Editing a minibinder against a Wbl protein

We start from a helical minibinder of 67 residues: SNLAELAKYVSLEDMKKAFKIIRLYEKGMSYEDVIKKGRKEFRGLLFAYRFFVKALDLAVEELKRNQ

Its target is a 4Fe-4S Wbl-type domain-containing protein from Mycobacteriaceae: MSNNVATKDQPARRSVVDRIESNYTRFKLTATRPEGTDYPQCQKNPGIFETVETAVGKHIDRKRDLWSPDIEAAAEIRVFLGWCANCFMKTECLDDMIRADYTGIAGGEFLHKGVIQEPKDKK

The predicted pose of the binder on its target:
Amino acid sequence: MSNNVATKDQPARRSVVDRIESNYTRFKLTATRPEGTDYPQCQKNPGIFETVETAVGKHIDRKRDLWSPDIEAAAEIRVFLGWCANCFMKTECLDDMIRADYTGIAGGEFLHKGVIQEPKDKK
Amino acid sequence: SNLAELAKYVSLEDMKKAFKIIRLYEKGMSYEDVIKKGRKEFRGLLFAYRFFVKALDLAVEELKRNQ
């Protein structure tokens, strides 16, 4: 089997990306997945998440008060924040999205290009 | 930040889509343009987007180390 050492017969065509994909695909196929009880709510409701993501971006650009009950999608934003408050990946999600310069809601925080937005109007 | 843990909550289809886009980086597309494509593909799918970004960053690191 090793007698072809001097021959270039496509021995290492596997790219870095192909290797990473193979590794995580194999992990995915062999891992025990929690059935239905721990699936994140934002992933079960992609239409709502997309609405919230878009609205938060607009409100940030227009310097609206994100915590106001009067802004577009305020009710959906509140629901989403509640989902994040109970998410088992809350902290990791926030950290990941800070590093990714994300704009939207992650880990129960509002992000603008990875920067946590804070309400300054304390009531 | 555990990519393996995140894979448990991302469909196999979305993982395949993520790596299809990540290969564009390997073929010479800029990091910024790859991120833009991933953001469009995974709009409304935060965990799939998280997986995509973390997998892209791993690929970028590995490609730099293997130069």
């Amino acid at each position: 089997m090793s007698n072809n050492v001097a021959t270039k017969d496509q021995p290492a065509r596997r790219s870095v990306v192909d290797r990473i994909e193979s590794n995580y695909t194999r992990f995915k196929l062999t891992a025990t997945r929690p059935e239905g009880t721990d699936y994140p709510q934002c992933q079960k409701n992609p239409g709502i998440f997309e609405t919230v993501e878009t609205a938060v971006g607009k409100h940030i650009d227009r310097k609206r008060d994100l915590w106001s009950p009067d802004i577009e999608a305020a009710a959906e934003i509140r629901v989403f924040l509640g989902w994040c408050a109970n998410c088992f990946m809350k902290t990791e999600c926030l950290d990941d999205m800070i590093r990714a310069d994300y704009t939207g809601i992650a880990g129960g925080e509002f992000l603008h290009k990875g920067v946590i937005q804070e309400p300054k109007d304390k009531k | 930040s555990n990519l393996a843990e995140l894979a448990k909550y991302v469909s196999l289809e979305d993982m395949k889509k993520a790596f299809k886009i990540i290969r564009l980086y390997e073929k010479g597309m800029s990091y910024e343009d790859v991120i833009k494509k991933g953001r469009k593909e995974f709009r409304g799918l935060l965990f799939a987007y998280r997986f995509f970004v973390k997998a892209l960053d791993l690929a970028v690191e590995e490609l730099k180390r293997n130069q």

Every structure and binding outcome here is computed, with nothing measured in an assay.

The binder's first helix lies against target Phe27 and Met89, and its second against target Val17 to Glu21. The third reaches target Glu53, while the fourth covers target Phe49, Cys93 and Met97, beside the acidic Asp96. Each variant edits the working design, the best binder so far, and is compared with it.

Q: Binder Lys8 touches target Phe27. The claim is that p.Lys8Leu would impair recognition. True?

A: Not true; predicted recognition improves, and the edit is kept. Leucine retains target Phe27 and adds Arg33, though a backbone hydrogen bond to target Lys28 goes. An uncharged side chain probably sits more comfortably beside that arginine.

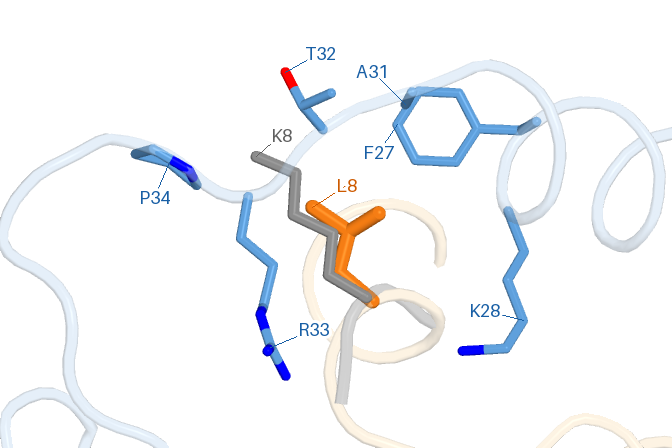
The p.Lys8Leu site, with the old side chain gray, the new one orange, and target residues, including Phe27 and Arg33, blue. Throughout, dashed lines are the polar contacts of just the one model drawn; the description keeps to bonds found in a majority of the models.

Q: Binder Arg50 and Lys54 both form salt bridges with target Asp96. Up, down or flat: where does p.Arg50Met/p.Lys54Arg send binding?

A: Sharply down, in the prediction. Arg54 keeps its bridge but lies near target Arg99, while Met50 keeps only nonpolar contacts. The missing charge pair is a plausible cause, though the edits are not separated.

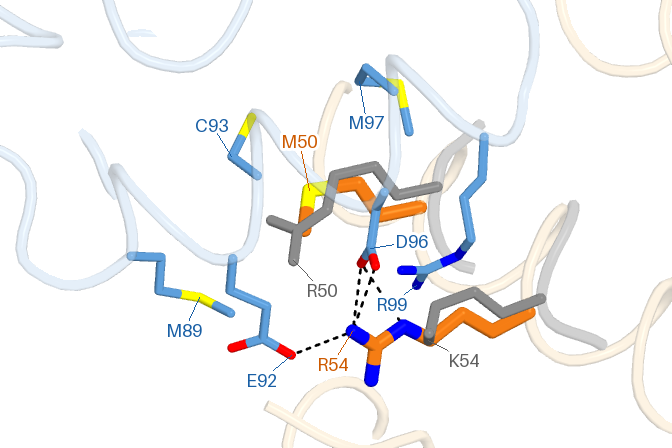
Edits p.Arg50Met/p.Lys54Arg with target Asp96, Met97 and Arg99.

Q: Binder Ala4 touches target Tyr24 and Phe27, binder Glu26 hydrogen-bonds to target Ser15 and Val16, and binder Leu46 nestles among target Phe49, Cys93 and Met97. What consequence does p.Ala4Glu/p.Glu26Asp/p.Leu46Ala have?

A: Predicted binding becomes weaker. Glu4 keeps its neighbors, Asp26 loses the hydrogen bonds, and Ala46 reaches only target Phe49. Emptying that hydrophobic pocket may be the main cost.

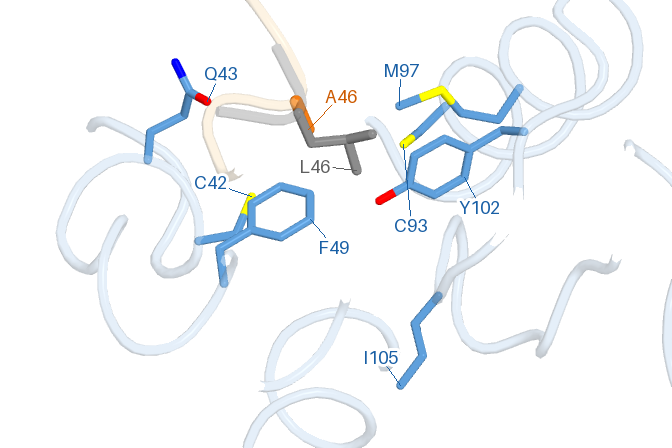
Edit p.Leu46Ala with target Phe49, Cys93 and Met97.

Q: Binder Tyr9 rests against target Arg33, Tyr39, Phe88 and Met89, and binder Gly44 makes a backbone hydrogen bond to target Glu53. Would binding be better or worse after p.Tyr9Met/p.Gly44Leu?

A: Far worse, as modelled. Met9 holds only target Phe88, and Leu44 loses the hydrogen bond. The loop may need glycine's flexibility, but either edit could contribute.

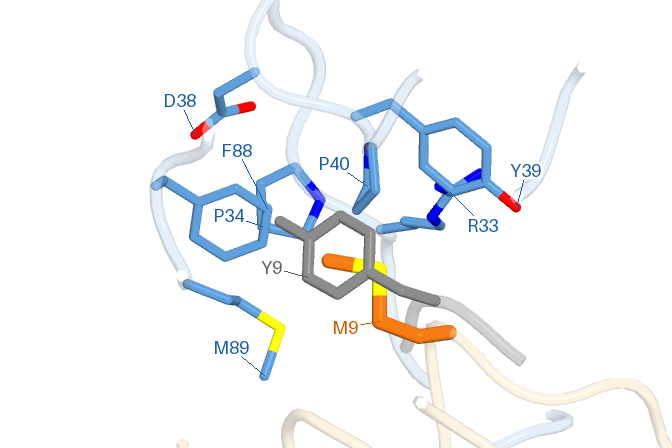
Edit p.Tyr9Met with target Tyr39, Phe88 and Met89.

Q: Binder Leu45 only grazes the target, while binder Phe47 meets target Pro40, Cys42, Gln43 and Met89. True or false: p.Leu45Lys/p.Phe47Leu binds less tightly than the working design.

A: False; it is predicted to bind more tightly, and both edits carry forward. Lys45 has no lasting contact, Leu47 gives up only target Cys42, and binder Arg39 pairs with target Glu53. Lysine may suit an exposed loop, though the local contacts don't explain the gain.

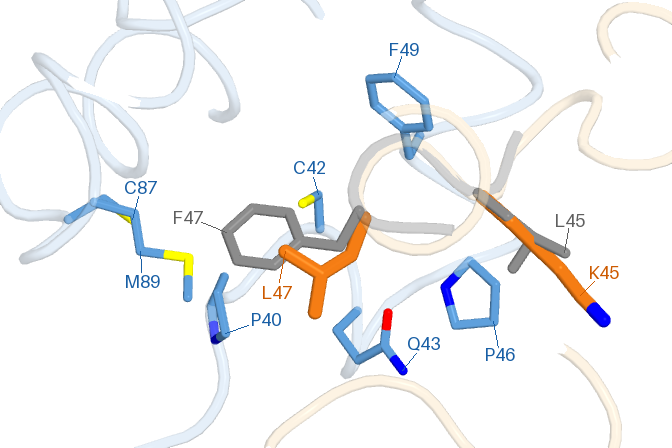
Edits p.Leu45Lys/p.Phe47Leu with target Pro40, Gln43 and Met89.

Q: Binder Glu26 still holds target Ser15 and Val16, and binder Leu46 fills its pocket. Someone says p.Glu26Lys/p.Leu46Phe would impair recognition. True?

A: True; predicted recognition suffers badly. Lys26 shifts to target Arg14, Phe46 stays in the pocket, and the binder's first helix loses contacts with target Met89. Charge reversal or the bulkier ring may be displacing the binder.

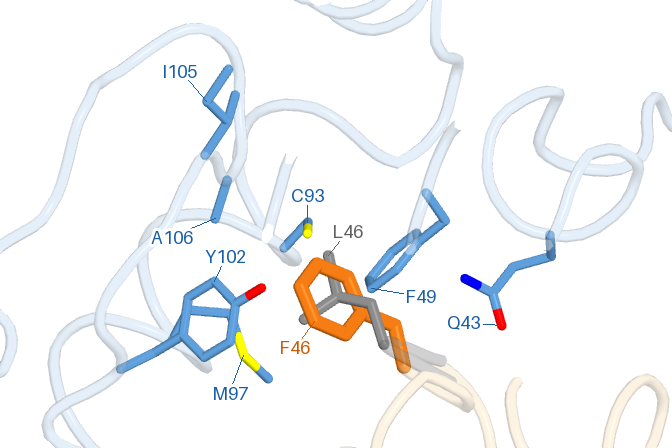
Edit p.Leu46Phe with target Phe49, Met97 and Tyr102.

Q: Binder Glu62 touches target Val16 and pairs with target Arg19. Does p.Glu62Ser leave binding up, down or flat?

A: Flat, by prediction, so Glu62 stays. Serine loses the salt bridge and merely brushes the target, suggesting that this pairing contributes little.

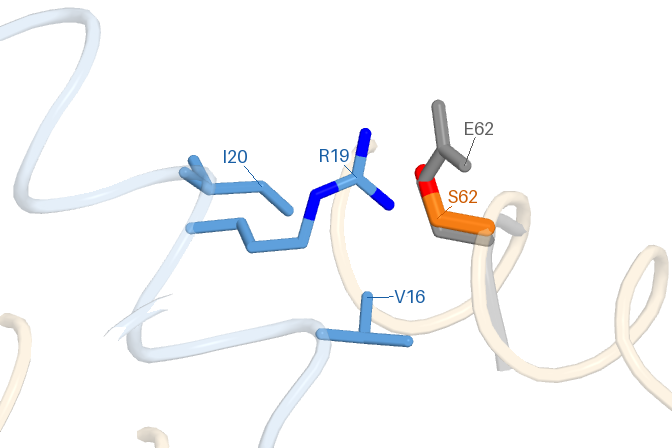
Edit p.Glu62Ser with target Val16, Arg19 and Ile20.

Q: Binder Arg50 lies across target Cys93 and Met97 and pairs with target Asp96. What does p.Arg50Met alone do to binding?

A: Computed binding becomes much weaker. Methionine preserves the nonpolar contacts but not the salt bridge, and binder Glu5 and Tyr9 leave target Met89. With the edit isolated, arginine's charged tip looks important.

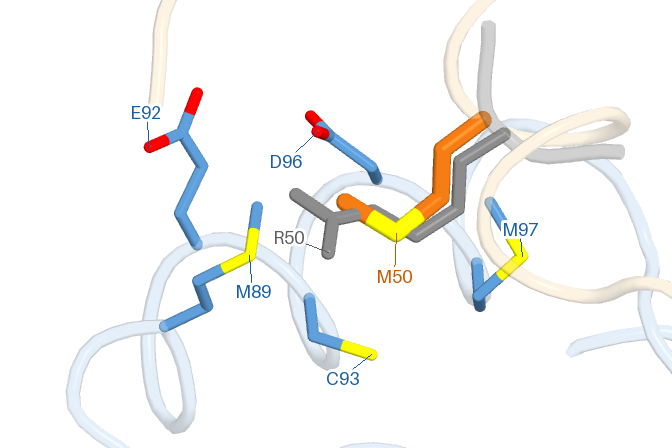
Edit p.Arg50Met with target Cys93, Asp96 and Met97.

Q: Binder Ser1 skims target Glu92, binder Phe19 covers target Ile20 and Glu21, and binder Arg23 bridges target Asp18 and Glu21. Better or worse after p.Ser1Ala/p.Phe19Leu/p.Arg23Met?

A: Much worse, the prediction says. Ala1 remains marginal and Leu19 keeps the ring's partners, but Met23 forfeits both salt bridges. Leaving those acids unpaired is a likely cost, though unproven.

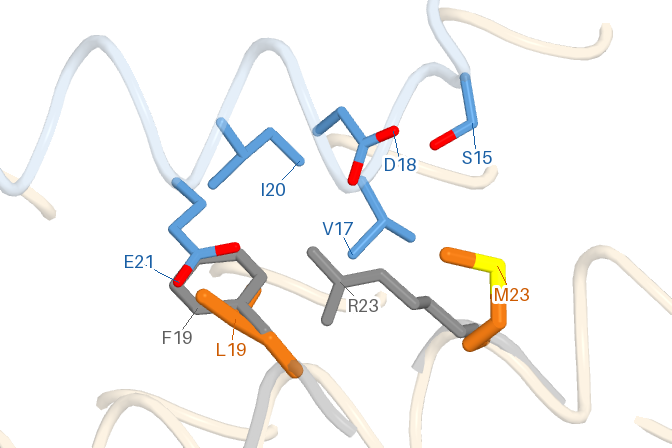
Edits p.Phe19Leu/p.Arg23Met with target Asp18, Ile20 and Glu21.

Q: Binder Phe19 leans on target Ile20, and binder Leu47 on target Pro40, Gln43 and Met89. True or false: p.Phe19Val/p.Leu47Phe binds less tightly.

A: True, and by a wide predicted margin. Val19 trades target Ile20 for Val17 and Tyr24, Phe47 regains target Cys42, and binder Leu8 leaves target Phe27. Since earlier working designs carried Phe47, suspicion leans toward the small valine.

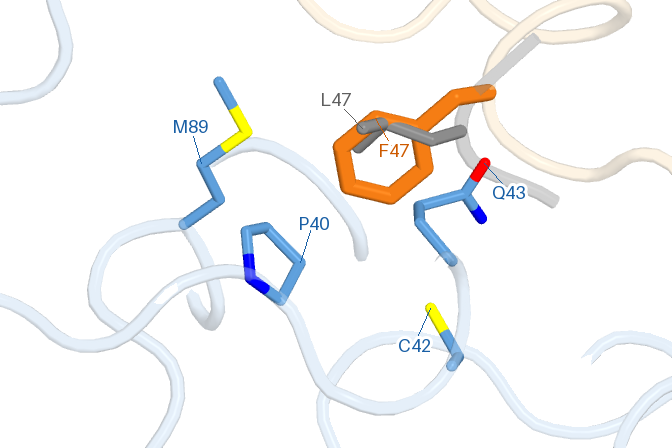
Edit p.Leu47Phe with target Pro40, Cys42 and Met89.

Q: Binder Leu8 touches target Phe27 and Arg33, while binder Leu47 and Arg50 meet target Met89 and Asp96, respectively. Is it true that p.Leu8Asn/p.Leu47Thr/p.Arg50Met would impair recognition?

A: True; modelled recognition falls steeply. Asn8 loses its packing, Thr47 leaves target Met89 but hydrogen-bonds to target Gln43, and Met50 lacks the salt bridge. That last edit was damaging alone and could suffice here.

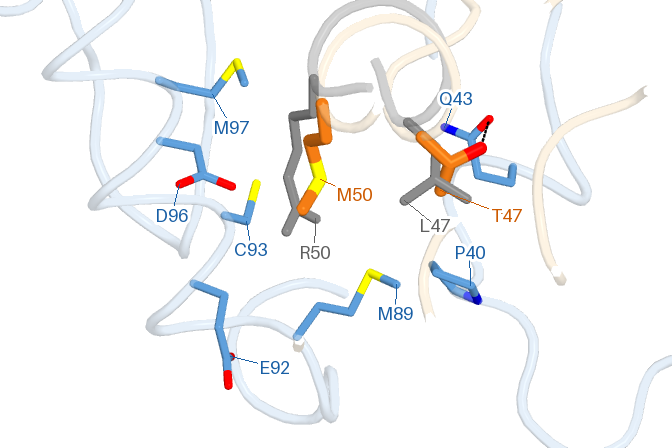
Edits p.Leu47Thr/p.Arg50Met with target Gln43, Met89 and Asp96.

Q: Binder Leu6 and Leu47 both contact target Met89, and binder Arg23 pairs with target Asp18 and Glu21. Up, down or flat for p.Leu6Phe/p.Arg23Lys/p.Leu47Ala?

A: Predicted binding goes far down. The binder cannot be placed reliably on the target, so there are no contacts to explain why.

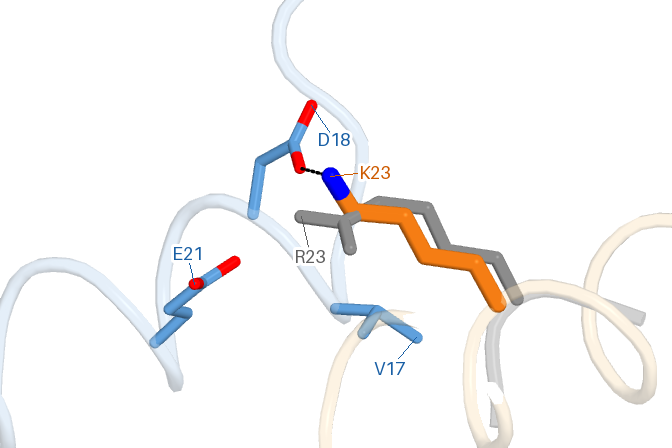
Edit p.Arg23Lys with target Val17, Asp18 and Glu21.

Q: Binder Ser1 hardly reaches target Glu92 and Asp96. What consequence does p.Ser1Tyr have?

A: Binding is expected to become far weaker. Tyrosine settles on target Met89, while binder Glu5 and Leu6 lose it. The large ring apparently competes with its own helix for that surface.

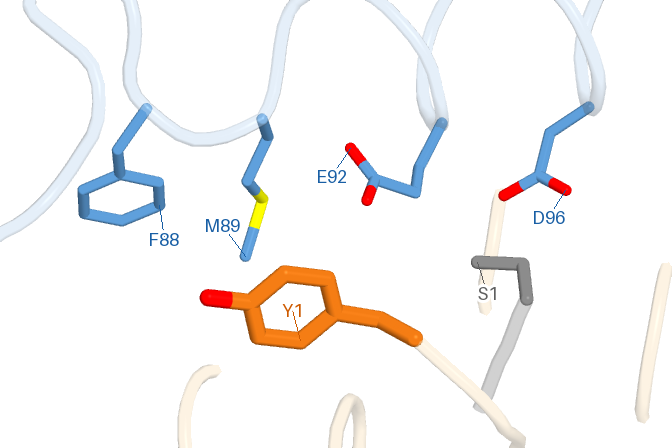
Edit p.Ser1Tyr with target Met89 and Glu92.

Q: Binder Glu5 touches target Met89 near Glu92, binder Leu8 meets target Phe27, and binder Ala59 grazes target Val16. Would binding be better or worse after p.Glu5Arg/p.Leu8Phe/p.Ala59Arg?

A: Far worse, as computed. Yet Arg5 pairs with target Glu92, Phe8 extends to target Pro34, and Arg59 lies against target Val16 and Val17. Binder Tyr9 loses a hydrogen bond to target Thr37, but the contacts don't account for so large a drop.

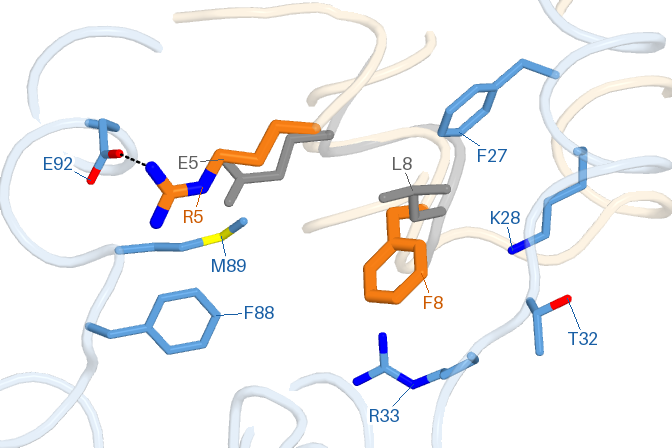
Edits p.Glu5Arg/p.Leu8Phe with target Phe27, Met89 and Glu92.

Q: Binder Tyr31 has no regular target partner, while binder Leu46 and Tyr49 both touch target Met97 and Tyr102. True or false: p.Tyr31Arg/p.Leu46Ile/p.Tyr49Leu binds less tightly.

A: False; predicted binding tightens, and all three edits are kept. Arg31 hydrogen-bonds to the backbone of target Arg99 despite their like charges, Ile46 adds a backbone hydrogen bond to target Gln43, and Leu49 reaches target Ala100. Binder Ile35 and Arg39 also engage that alanine, while binder Tyr9 loses its bond to target Thr37. A closer fit around the alanine may explain the joint gain.

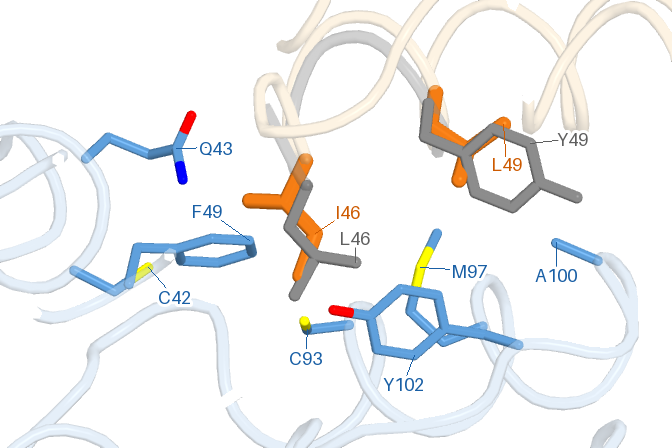
Edits p.Leu46Ile/p.Tyr49Leu with target Gln43, Met97 and Ala100.

Q: Binder Glu26 hydrogen-bonds to target Ser15 and the backbone of target Val16 and Val17. The claim is that p.Glu26Asp would impair recognition. True?

A: Not true; predicted recognition holds steady, and Glu26 stays. The shorter aspartate loses those bonds, so they seem dispensable. This points toward p.Leu46Ala in the earlier variant that combined these edits.

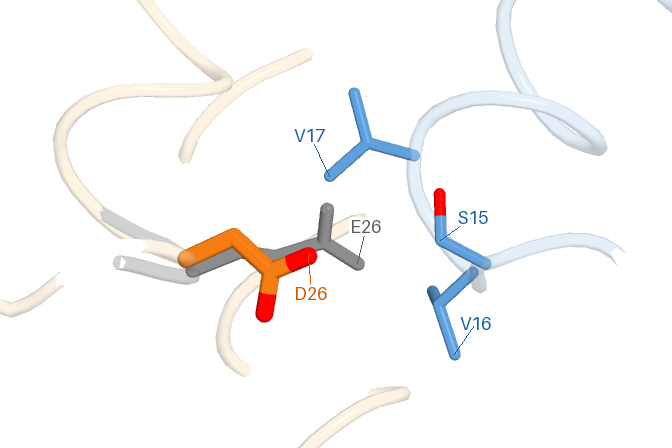
Edit p.Glu26Asp with target Ser15, Val16 and Val17.

Q: Binder Tyr9 contacts target Arg33, Tyr39, Phe88 and Met89. Up, down or flat for p.Tyr9Met alone?

A: Flat, as modelled, and the edit is not adopted. Methionine keeps all but target Arg33, so nonpolar bulk appears sufficient. That casts suspicion on its earlier companion, p.Gly44Leu, although the working design has since changed.

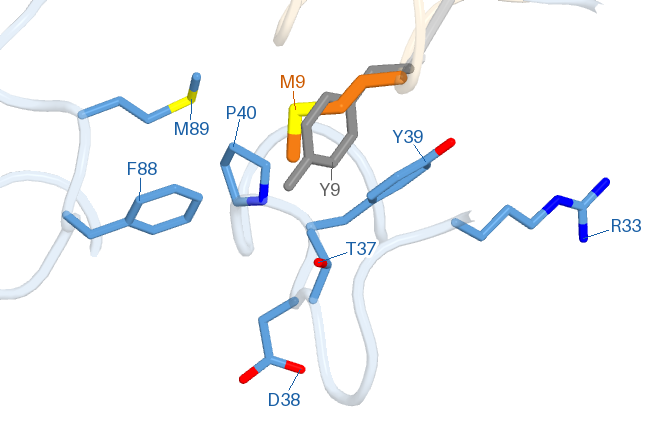
Edit p.Tyr9Met with target Arg33, Tyr39 and Phe88.

Q: Binder Lys45 brushes target Gln43, binder Leu47 rests on target Pro40 and Met89, and binder Lys54 pairs with target Asp96. What follows from p.Lys45Gly/p.Leu47Phe/p.Lys54Arg?

A: Little; predicted binding is about unchanged, and the working design stands. Gly45 stays peripheral, Phe47 keeps leucine's partners, and Arg54 adds a salt bridge to target Asp95. Packing lost elsewhere may offset that addition.

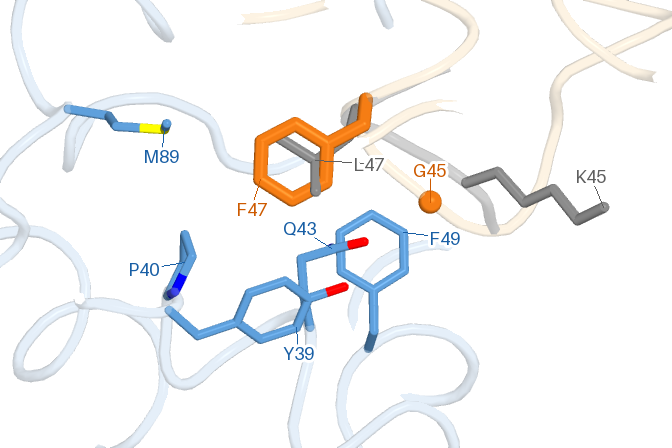
Edits p.Lys45Gly/p.Leu47Phe with target Pro40, Gln43 and Met89.

The best design overall carries p.Lys8Leu/p.Tyr31Arg/p.Leu45Lys/p.Leu46Ile/p.Phe47Leu/p.Tyr49Leu. It is predicted to bind far better than the start, with a confidently modelled interface.

Its sequence is: SNLAELALYVSLEDMKKAFKIIRLYEKGMSREDVIKKGRKEFRGKILALRFFVKALDLAVEELKRNQ

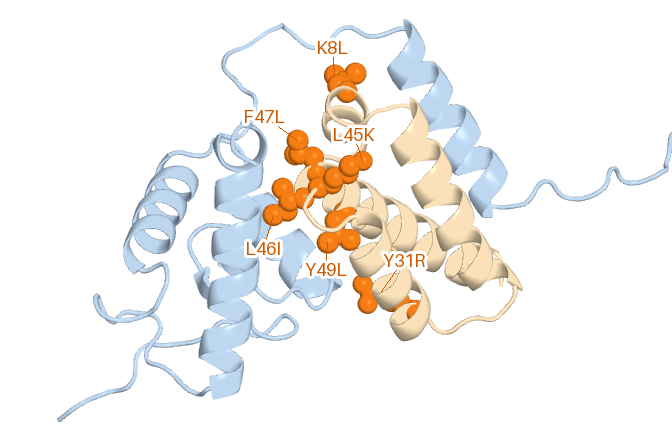
The final complex, with the target pale blue, the binder pale orange, and side chains that differ from the start as orange spheres.

So what does this target want? The predictions favor nonpolar packing flanked by positive charges that meet its acids. The clearest case is binder Arg50 against target Asp96. Binder Arg23 against target Asp18 and Glu21, and binder Phe19 on target Ile20, also look valuable, though that evidence comes from combined edits.

For packing, they favor medium aliphatic side chains: binder position 8 against target Phe27, 46 in the pocket of target Phe49, Cys93 and Met97, and 49 beside target Ala100, with binder Arg31 nearby. Binder position 47 accepts leucine or phenylalanine, position 9 can take tyrosine or methionine, and the polar contacts at 26 and 62 appear optional.

The predictions argue against removing the charge at binder position 50 or placing a bulky ring at 1, and more tentatively against shrinking 19 or 46 or replacing Gly44. Added contacts alone do not assure stronger predicted binding.